# Reading a minibinder's interface with a peptidylprolyl isomerase

A lysine on a loop of the target, a peptidylprolyl isomerase, was the landmark of this binding site. Lysine offers two kinds of chemistry, a hydrocarbon stem and a positively charged tip, and the starting 93-residue minibinder met it with both nonpolar and acidic side chains.

Target sequence: MGVTKETITPGNGTNYPKPGDTVTMHYTGTLENGKKFDSSRDRNEYFVTKIGVGKVIKGWDEGVPQMSLGERAKLTITPDYGYGAAGVGNGLIPGNATLIFDVELIKIN

Starting binder: ERLKRYSDGEGFENAKRIVERIARLVRKGKPGFSDLARYLDEIEEYLVSPKTYEKVLDFILEQIENMPKNKVSMLLVHIYAVLLQLYERKYLQ

Predicted complex (target, then binder):
Amino acid sequence: MGVTKETITPGNGTNYPKPGDTVTMHYTGTLENGKKFDSSRDRNEYFVTKIGVGKVIKGWDEGVPQMSLGERAKLTITPDYGYGAAGVGNGLIPGNATLIFDVELIKIN
Amino acid sequence: ERLKRYSDGEGFENAKRIVERIARLVRKGKPGFSDLARYLDEIEEYLVSPKTYEKVLDFILEQIENMPKNKVSMLLVHIYAVLLQLYERKYLQ
């Protein structure tokens, strides 16, 4: 159960990413205490990746395919589906951190 | 399996150069998250054994830890996390 999705804005309910699809997204990542650690929105740059095939953290690979085209959702990701027990970034992401991503699925392929 | 392409030493040296290039781009403020999948593909080509994975993971972590605190790159963090997951899936199951 390493990722849970809570819909903020519904998508079209019919088009879901499949493994190997290229997805275009925006995201904002925060810790449980609300501290932001990363955001594509702050960079004004879409995030584009293949999904479902190990090119992103496991929480995204399993969570994003649950979103339909146009959906905005909150993904809550356990540490083992995220950045693990050790953390990274000189304390930017502490060890055993639960991650909260506000993700918007803008385009599939 | 990967014996026909690269030795462990060749694999590490090539992957290391890619990581160094990414680290230079991060220090210049131009990490390009739209390129994450491409960087992973480039690095993965050279990950020919568990030993090569381990060396590359250690090197990426070293690059992250050696960044100035105000320049920590989430691009390198994401690359590290993804490659660690691939290593664990491939060799530790």

That lysine was the target's Lys55. The binder's helix 2 lay against it and the target's Phe47, while helix 4 reached from the target's Val56 and Ile57 to its Tyr83, Val88 and Phe37. Each candidate below carried one or two swaps in the binder and was compared with the parent, meaning the best design up to that point. All structures and outcomes described here were computed, and none was measured in an experiment.

## The two contact helices

The first candidate was F33M/Q85W. The binder's Phe33 had rested against the target's Arg43 and Phe47, with a backbone hydrogen bond to Glu45, while its Gln85 had touched the target's Ile57 and bonded to the Lys58 backbone. Predicted affinity was about the same, and the parent stayed. Met33 kept only the contact with target Phe47, and Trp85 leaned on target Lys58 without a hydrogen bond. New packing may have offset the lost bonds, but the two swaps could not be judged separately.

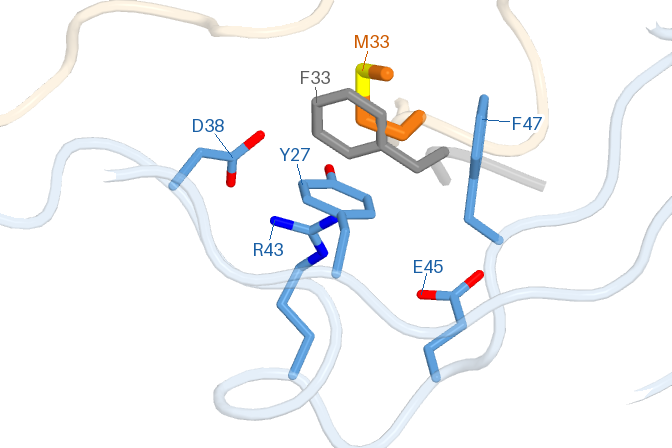
F33M is shown with the old side chain in gray, the new one in orange, and target residues including Arg43, Glu45 and Phe47 in blue. Dashes in these pictures mark polar contacts in a single prediction; only those that persist from model to model count as bonds in the text.

D41T/V82I changed two partners of the target's Lys55. The binder's Asp41 had formed a salt bridge with it, and Val82 had sat against both that lysine and the adjacent Val56. Predicted affinity was lower, and the candidate was set aside. The complex could not be modelled with confidence, leaving no new contacts to inspect. The lost charge, the extra bulk or both could have been responsible.

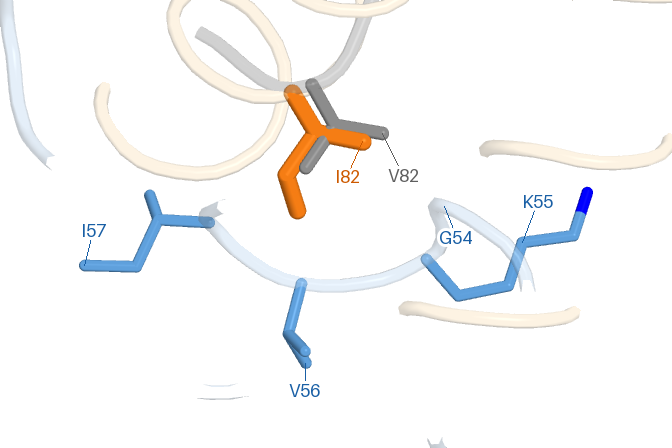
V82I is shown beside the target's Gly54, Lys55, Val56 and Ile57.

## Along the target's exposed backbone

L86H replaced a helix 4 leucine that had only grazed the target's Gly54. Predicted affinity was higher, and this candidate became the parent. His86 lay against that glycine and hydrogen-bonded to its backbone. Because glycine offers little besides backbone, a ring with polar nitrogens probably suited it better than a hydrocarbon did. Other contacts shifted too: the binder's Ser34 gained a bond to the target's Val48 backbone, while its Glu44 lost a salt bridge to target Lys55.

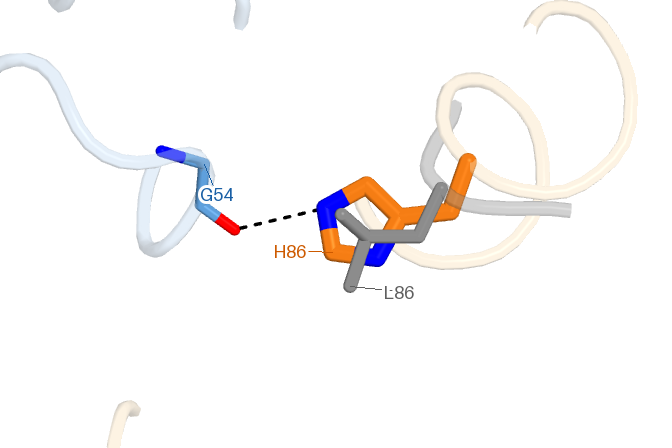
L86H is shown next to the target's Gly54.

In the loop before the binder's helix 2, G32R replaced a glycine that had no consistent contact with the target. The swap gave a higher predicted affinity and was carried forward alongside His86. Arg32 only brushed the target's Glu45, so contacts did not explain the gain. A less flexible loop or a loose attraction between opposite charges may have contributed.

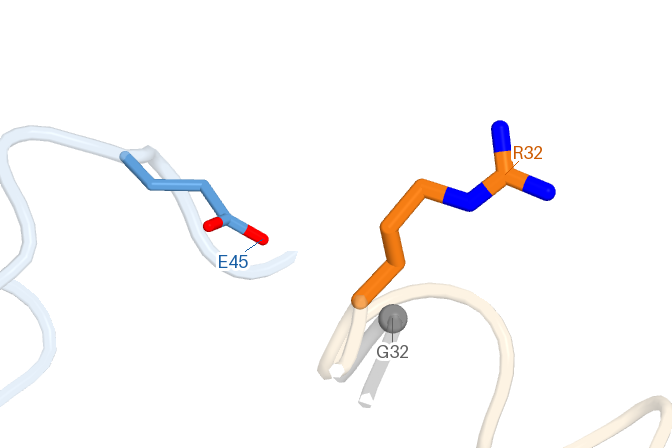
G32R is shown with the target's Glu45.

Next came S34W. The binder's Ser34 had hydrogen-bonded to the target's backbone at Tyr46 and Val48 and had also nestled against the latter. Predicted affinity was far lower. Trp34 still touched target Val48 but made neither bond, and the binder's Val82 lost contact with target Ile57. A small hydroxyl can approach a backbone closely, which the bulky indole probably could not.

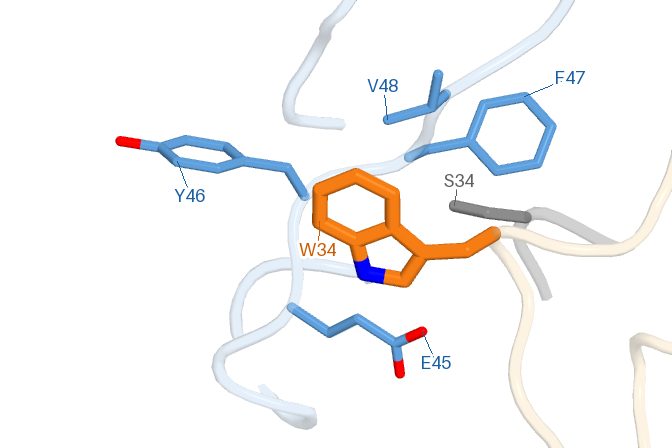
S34W is shown alongside the target's Glu45, Tyr46, Phe47 and Val48.

## Around the target's Lys55 loop

V82E altered the binder valine that lay against the target's Lys55, Val56 and Ile57. This candidate had a much lower predicted affinity, and no reliable binding geometry emerged. An acid near a lysine can look attractive, but the valine had occupied a largely nonpolar spot. Burying a carboxylate there probably cost more in lost hydration than the lysine could repay.

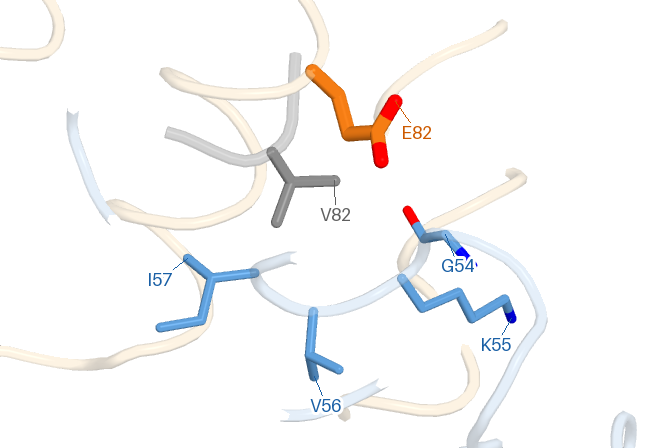
V82E is shown with the target loop from Gly54 to Ile57.

D41S put serine in place of the binder aspartate that formed a salt bridge with the target's Lys55. Predicted affinity came out far lower. Ser41 still hydrogen-bonded to the lysine, which suggested that a neutral polar contact was not enough and that the negative charge itself mattered.

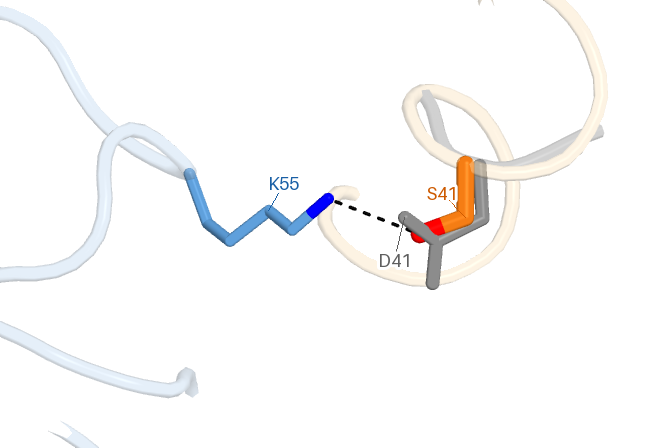
D41S is shown with the target's Lys55.

Q85I changed a binder glutamine that, in this parent, touched the target's Ile57 and bonded to its backbone at Lys58, Tyr81 and Gly82. The result was a much lower predicted affinity. Ile85 made only glancing contact with target Val56 and Ile57, and the binder's Ser34 lost its hold on target Val48. Glutamine's amide both donates and accepts hydrogen bonds, whereas isoleucine's side chain does neither. Losing those bonds with little in return was the likely cause; the larger tryptophan, tried in a pair on an earlier parent, had at least supplied packing.

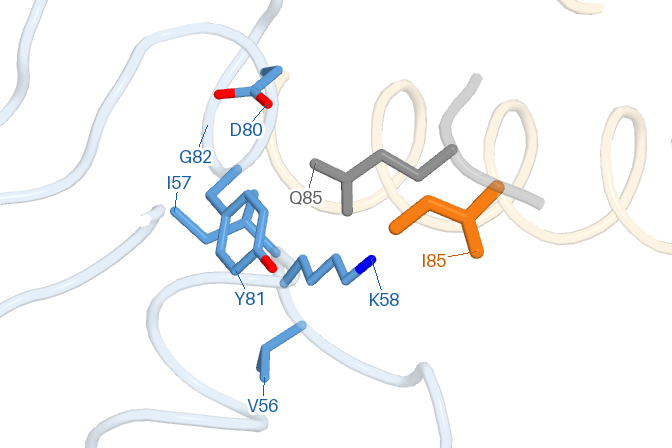
Q85I is shown among target residues including Ile57, Lys58, Tyr81 and Gly82.

## The target's phenylalanines and the surrounding loops

M74Y replaced a helix 4 methionine that had lain across the target's Phe37, Asp38 and Leu92. Predicted affinity was lower. Tyr74 kept those contacts, reached target Ile93 and added a hydrogen bond to the target's Phe37 backbone, so the contacts did not account for the loss. The rigid ring may have fitted less comfortably, or its hydroxyl may have been costly to take out of water.

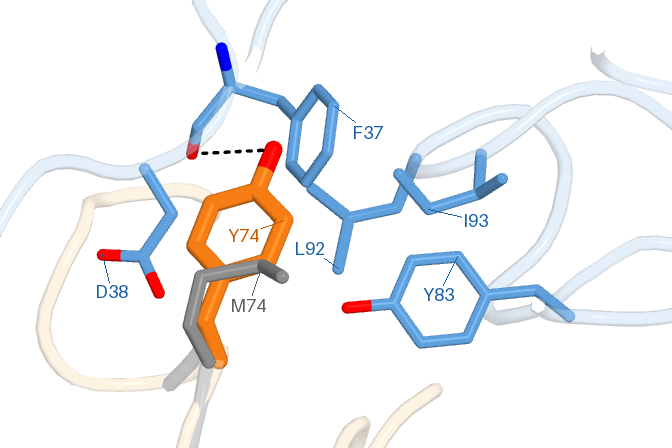
M74Y is shown with the target's Phe37, Asp38, Tyr83, Leu92 and Ile93.

With F33D, aspartate took the place of the binder ring that rested on the target's Arg43 and Phe47. The candidate's predicted affinity was lower than the parent's. Asp33 found no lasting partner, despite the nearby arginine. Elsewhere, binder His78 lost a hydrogen bond to target Asp38, and binder Tyr80 parted from target Val88. Position 33 seemed to need nonpolar bulk, which methionine had also offered and a short acid could not.

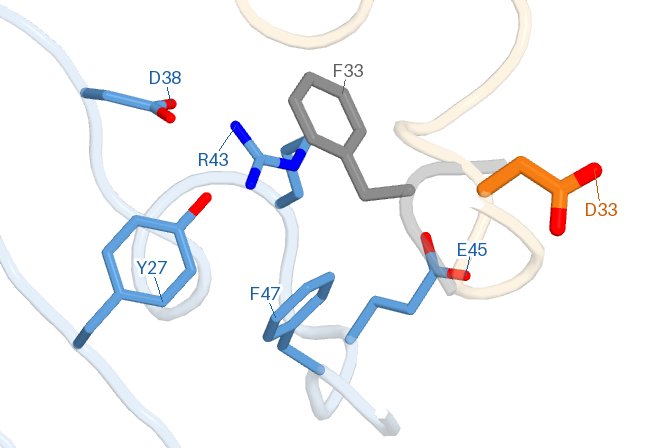
F33D is shown near target residues including Arg43, Glu45 and Phe47.

L36Q/V72Y changed both contact helices. The binder's Leu36 had touched the target's Phe47, whereas its Val72 had no persistent contact in this parent. Predicted affinity was higher, and both swaps joined Arg32 and His86 in the new parent. Gln36 hydrogen-bonded to the target's Lys55 backbone, and Tyr72 settled against target Arg43. An amide suits exposed backbone, and an aromatic face suits arginine's flat charged group, so either swap or both may have helped.

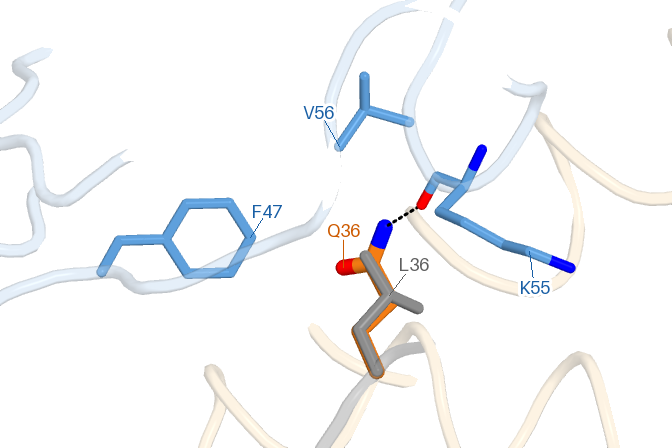
L36Q is shown with the target's Phe47, Lys55 and Val56.

R32N/S73Y involved two peripheral binder residues: Arg32 had skimmed the target's Glu45, and Ser73 had scarcely reached its Leu92. Predicted affinity was essentially unchanged, so neither swap was kept. Asn32 remained a marginal contact, while Tyr73 packed against target Leu92. Extra packing at this edge may have been worth little, or the two effects may have cancelled.

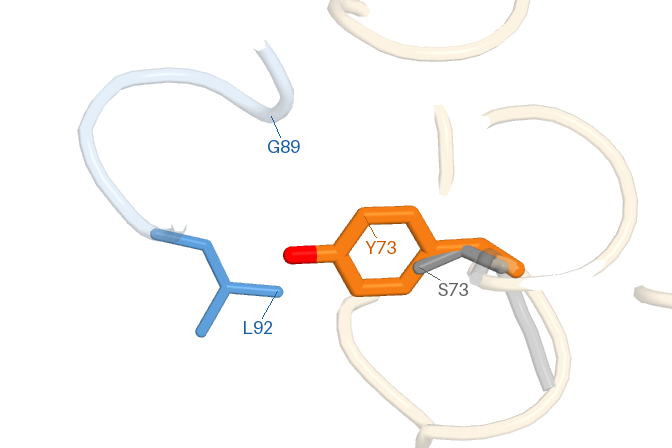
S73Y is shown beside the target's Gly89 and Leu92.

R32S/Q85R replaced the same lightly engaged arginine along with the binder glutamine that bonded to the target's backbone at Lys58, Tyr81 and Gly82. The pair gave a lower predicted affinity. Ser32 hydrogen-bonded to target Glu45, and Arg85 bonded to the target's Val56 backbone, touched its Lys58 and formed a salt bridge with its Asp61. Binder Val82, however, lost contact with target Ile57. The new interactions plausibly failed to make up for the glutamine's network, although the swap at position 32 could have shared the blame.

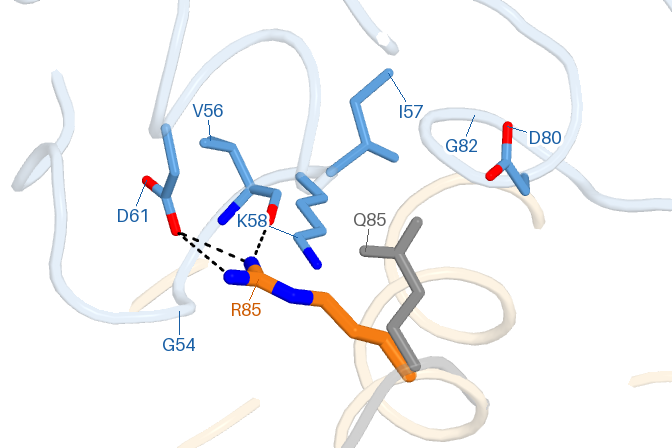
Q85R is shown among target residues including Val56, Lys58 and Asp61.

M74I returned to the binder methionine, which by now touched the target's Phe37, Asp38, Leu92 and Ile93. Predicted affinity hardly moved, and methionine was retained. Ile74 lost the contact with target Phe37 but kept the others. Taken with the tyrosine result, this suggested that the patch suited a medium-sized aliphatic side chain without demanding one exact shape.

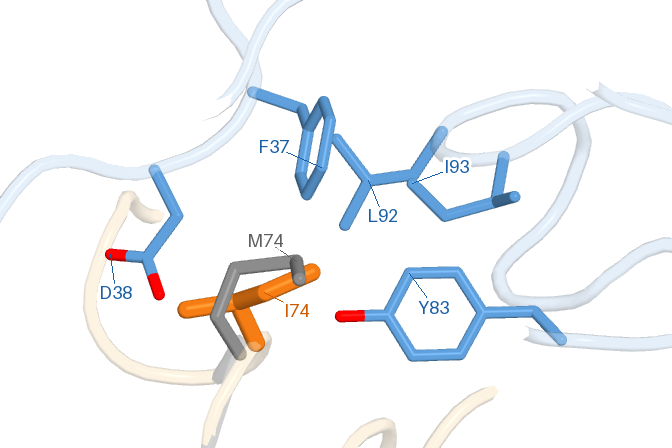
M74I is shown with the target's Phe37, Asp38, Tyr83, Leu92 and Ile93.

## The target's Phe47 strand and the adjoining loop

A37D/V82Y swapped two small binder residues. Ala37 had touched the target's Lys55, and Val82 had fitted against its Lys55, Val56 and Ile57. Predicted affinity was far lower. Asp37 kept the lysine contact and hydrogen-bonded to the target's Thr49 and Lys50 backbone, while Tyr82 lay on target Gly54 and Lys55, away from Val56 and Ile57. Binder Leu40 also lost target Lys55, and binder His78 lost its bond to target Tyr83. The large ring may have displaced the helices, but a cost from the aspartate could not be excluded.

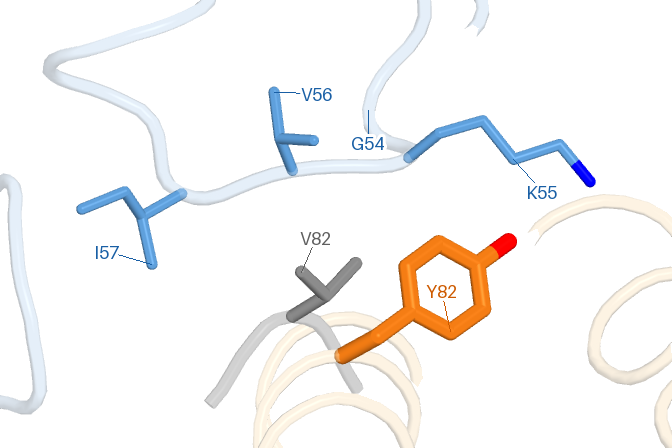
V82Y is shown beside the target's Gly54, Lys55, Val56 and Ile57.

A37G removed the methyl group of the binder alanine that touched the target's Lys55. Predicted affinity stayed about level, and the parent was kept. Gly37 was left with only a faint contact to the lysine, suggesting that the methyl had contributed little.

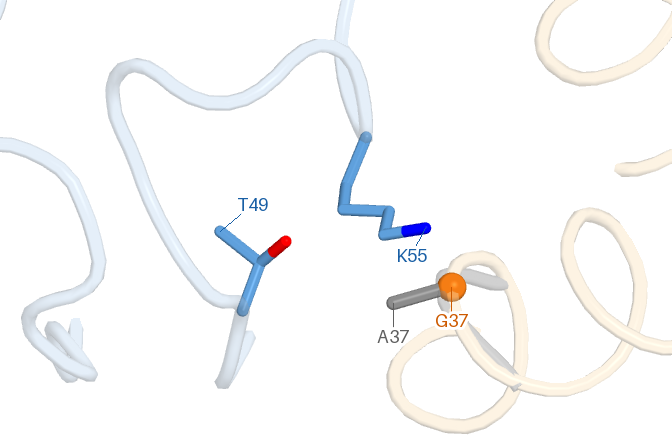
A37G is shown with the target's Thr49 and Lys55.

A37Y put a large ring at the same binder position, where alanine had contacted only the target's Lys55. There was no clear change in predicted affinity, and alanine stayed. Tyr37 spread over the target's Thr49, Lys50 and Lys55, and binder Glu44 regained its salt bridge with the last of these. The position was probably open enough to accept very different sizes without rewarding the added contact.

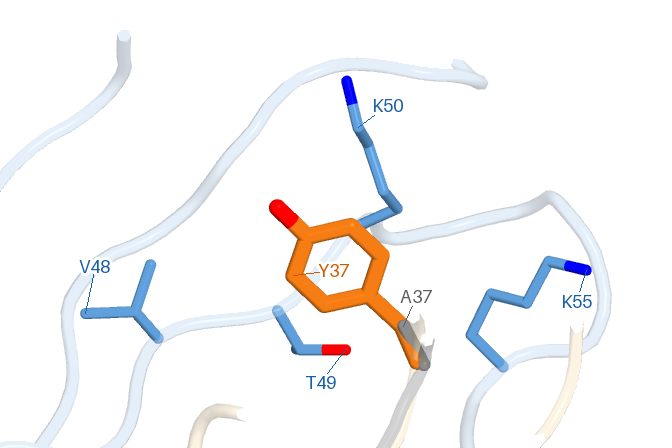
A37Y is shown alongside the target's Val48, Thr49, Lys50 and Lys55.

F33Y/V82F added a hydroxyl to the binder ring resting on the target's Arg43 and Phe47, and enlarged the valine that met the target's Lys55, Val56 and Ile57. Predicted affinity was much lower. The binder could not be placed reliably, so its new contacts were unknown. Crowding at position 82 would fit the other candidates that altered this valine, though the effect of Tyr33 was never isolated.

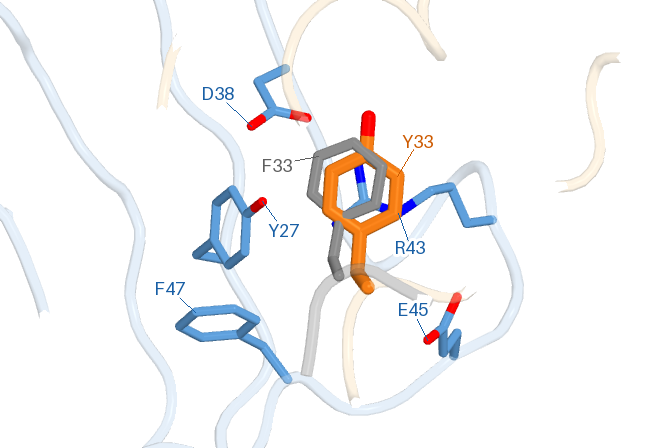
F33Y is shown near target residues including Arg43, Glu45 and Phe47.

## The interface as a whole

The best design overall carried G32R/L36Q/V72Y/L86H. Its predicted affinity was far higher than that of the starting binder, and its interface was modelled with confidence.

Final binder: ERLKRYSDGEGFENAKRIVERIARLVRKGKPRFSDQARYLDEIEEYLVSPKTYEKVLDFILEQIENMPKNKYSMLLVHIYAVLLQHYERKYLQ

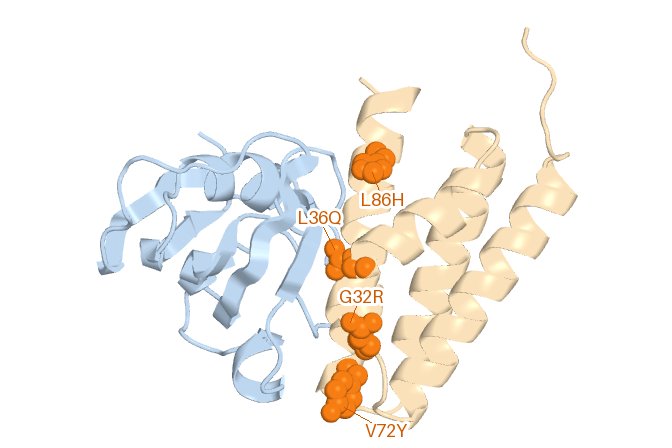
The final complex is shown with the target in pale blue, the binder in pale orange, and the side chains that differ from the start as orange spheres.

The predictions favored a binder that served both parts of the target's Lys55, with a negative charge at position 41 for the tip and a compact valine at 82 against the lysine and its nonpolar neighbors. They also favored side chains able to hydrogen-bond to the target's backbone: a small serine at 34, glutamine at 85 and histidine at 86. Glutamine at 36 and tyrosine at 72 were favored as a pair, and arginine was preferred to glycine at 32 for reasons the contacts left unclear.

Nonpolar packing was best supplied by a residue such as phenylalanine at binder position 33 and by methionine or isoleucine at 74. The binder's Val77, His78, Tyr80 and Ala81 covered the target's Tyr83 and Val88 but were never varied, while position 37 tolerated glycine, alanine and tyrosine.

The predictions argued against an acid at binder position 33 or 82, loss of the charge at 41, a bulky ring at 34, tyrosine at 74 and isoleucine at 85. On the weaker evidence of paired swaps, they also disfavored arginine at 85 and nonpolar or aromatic side chains larger than valine at 82.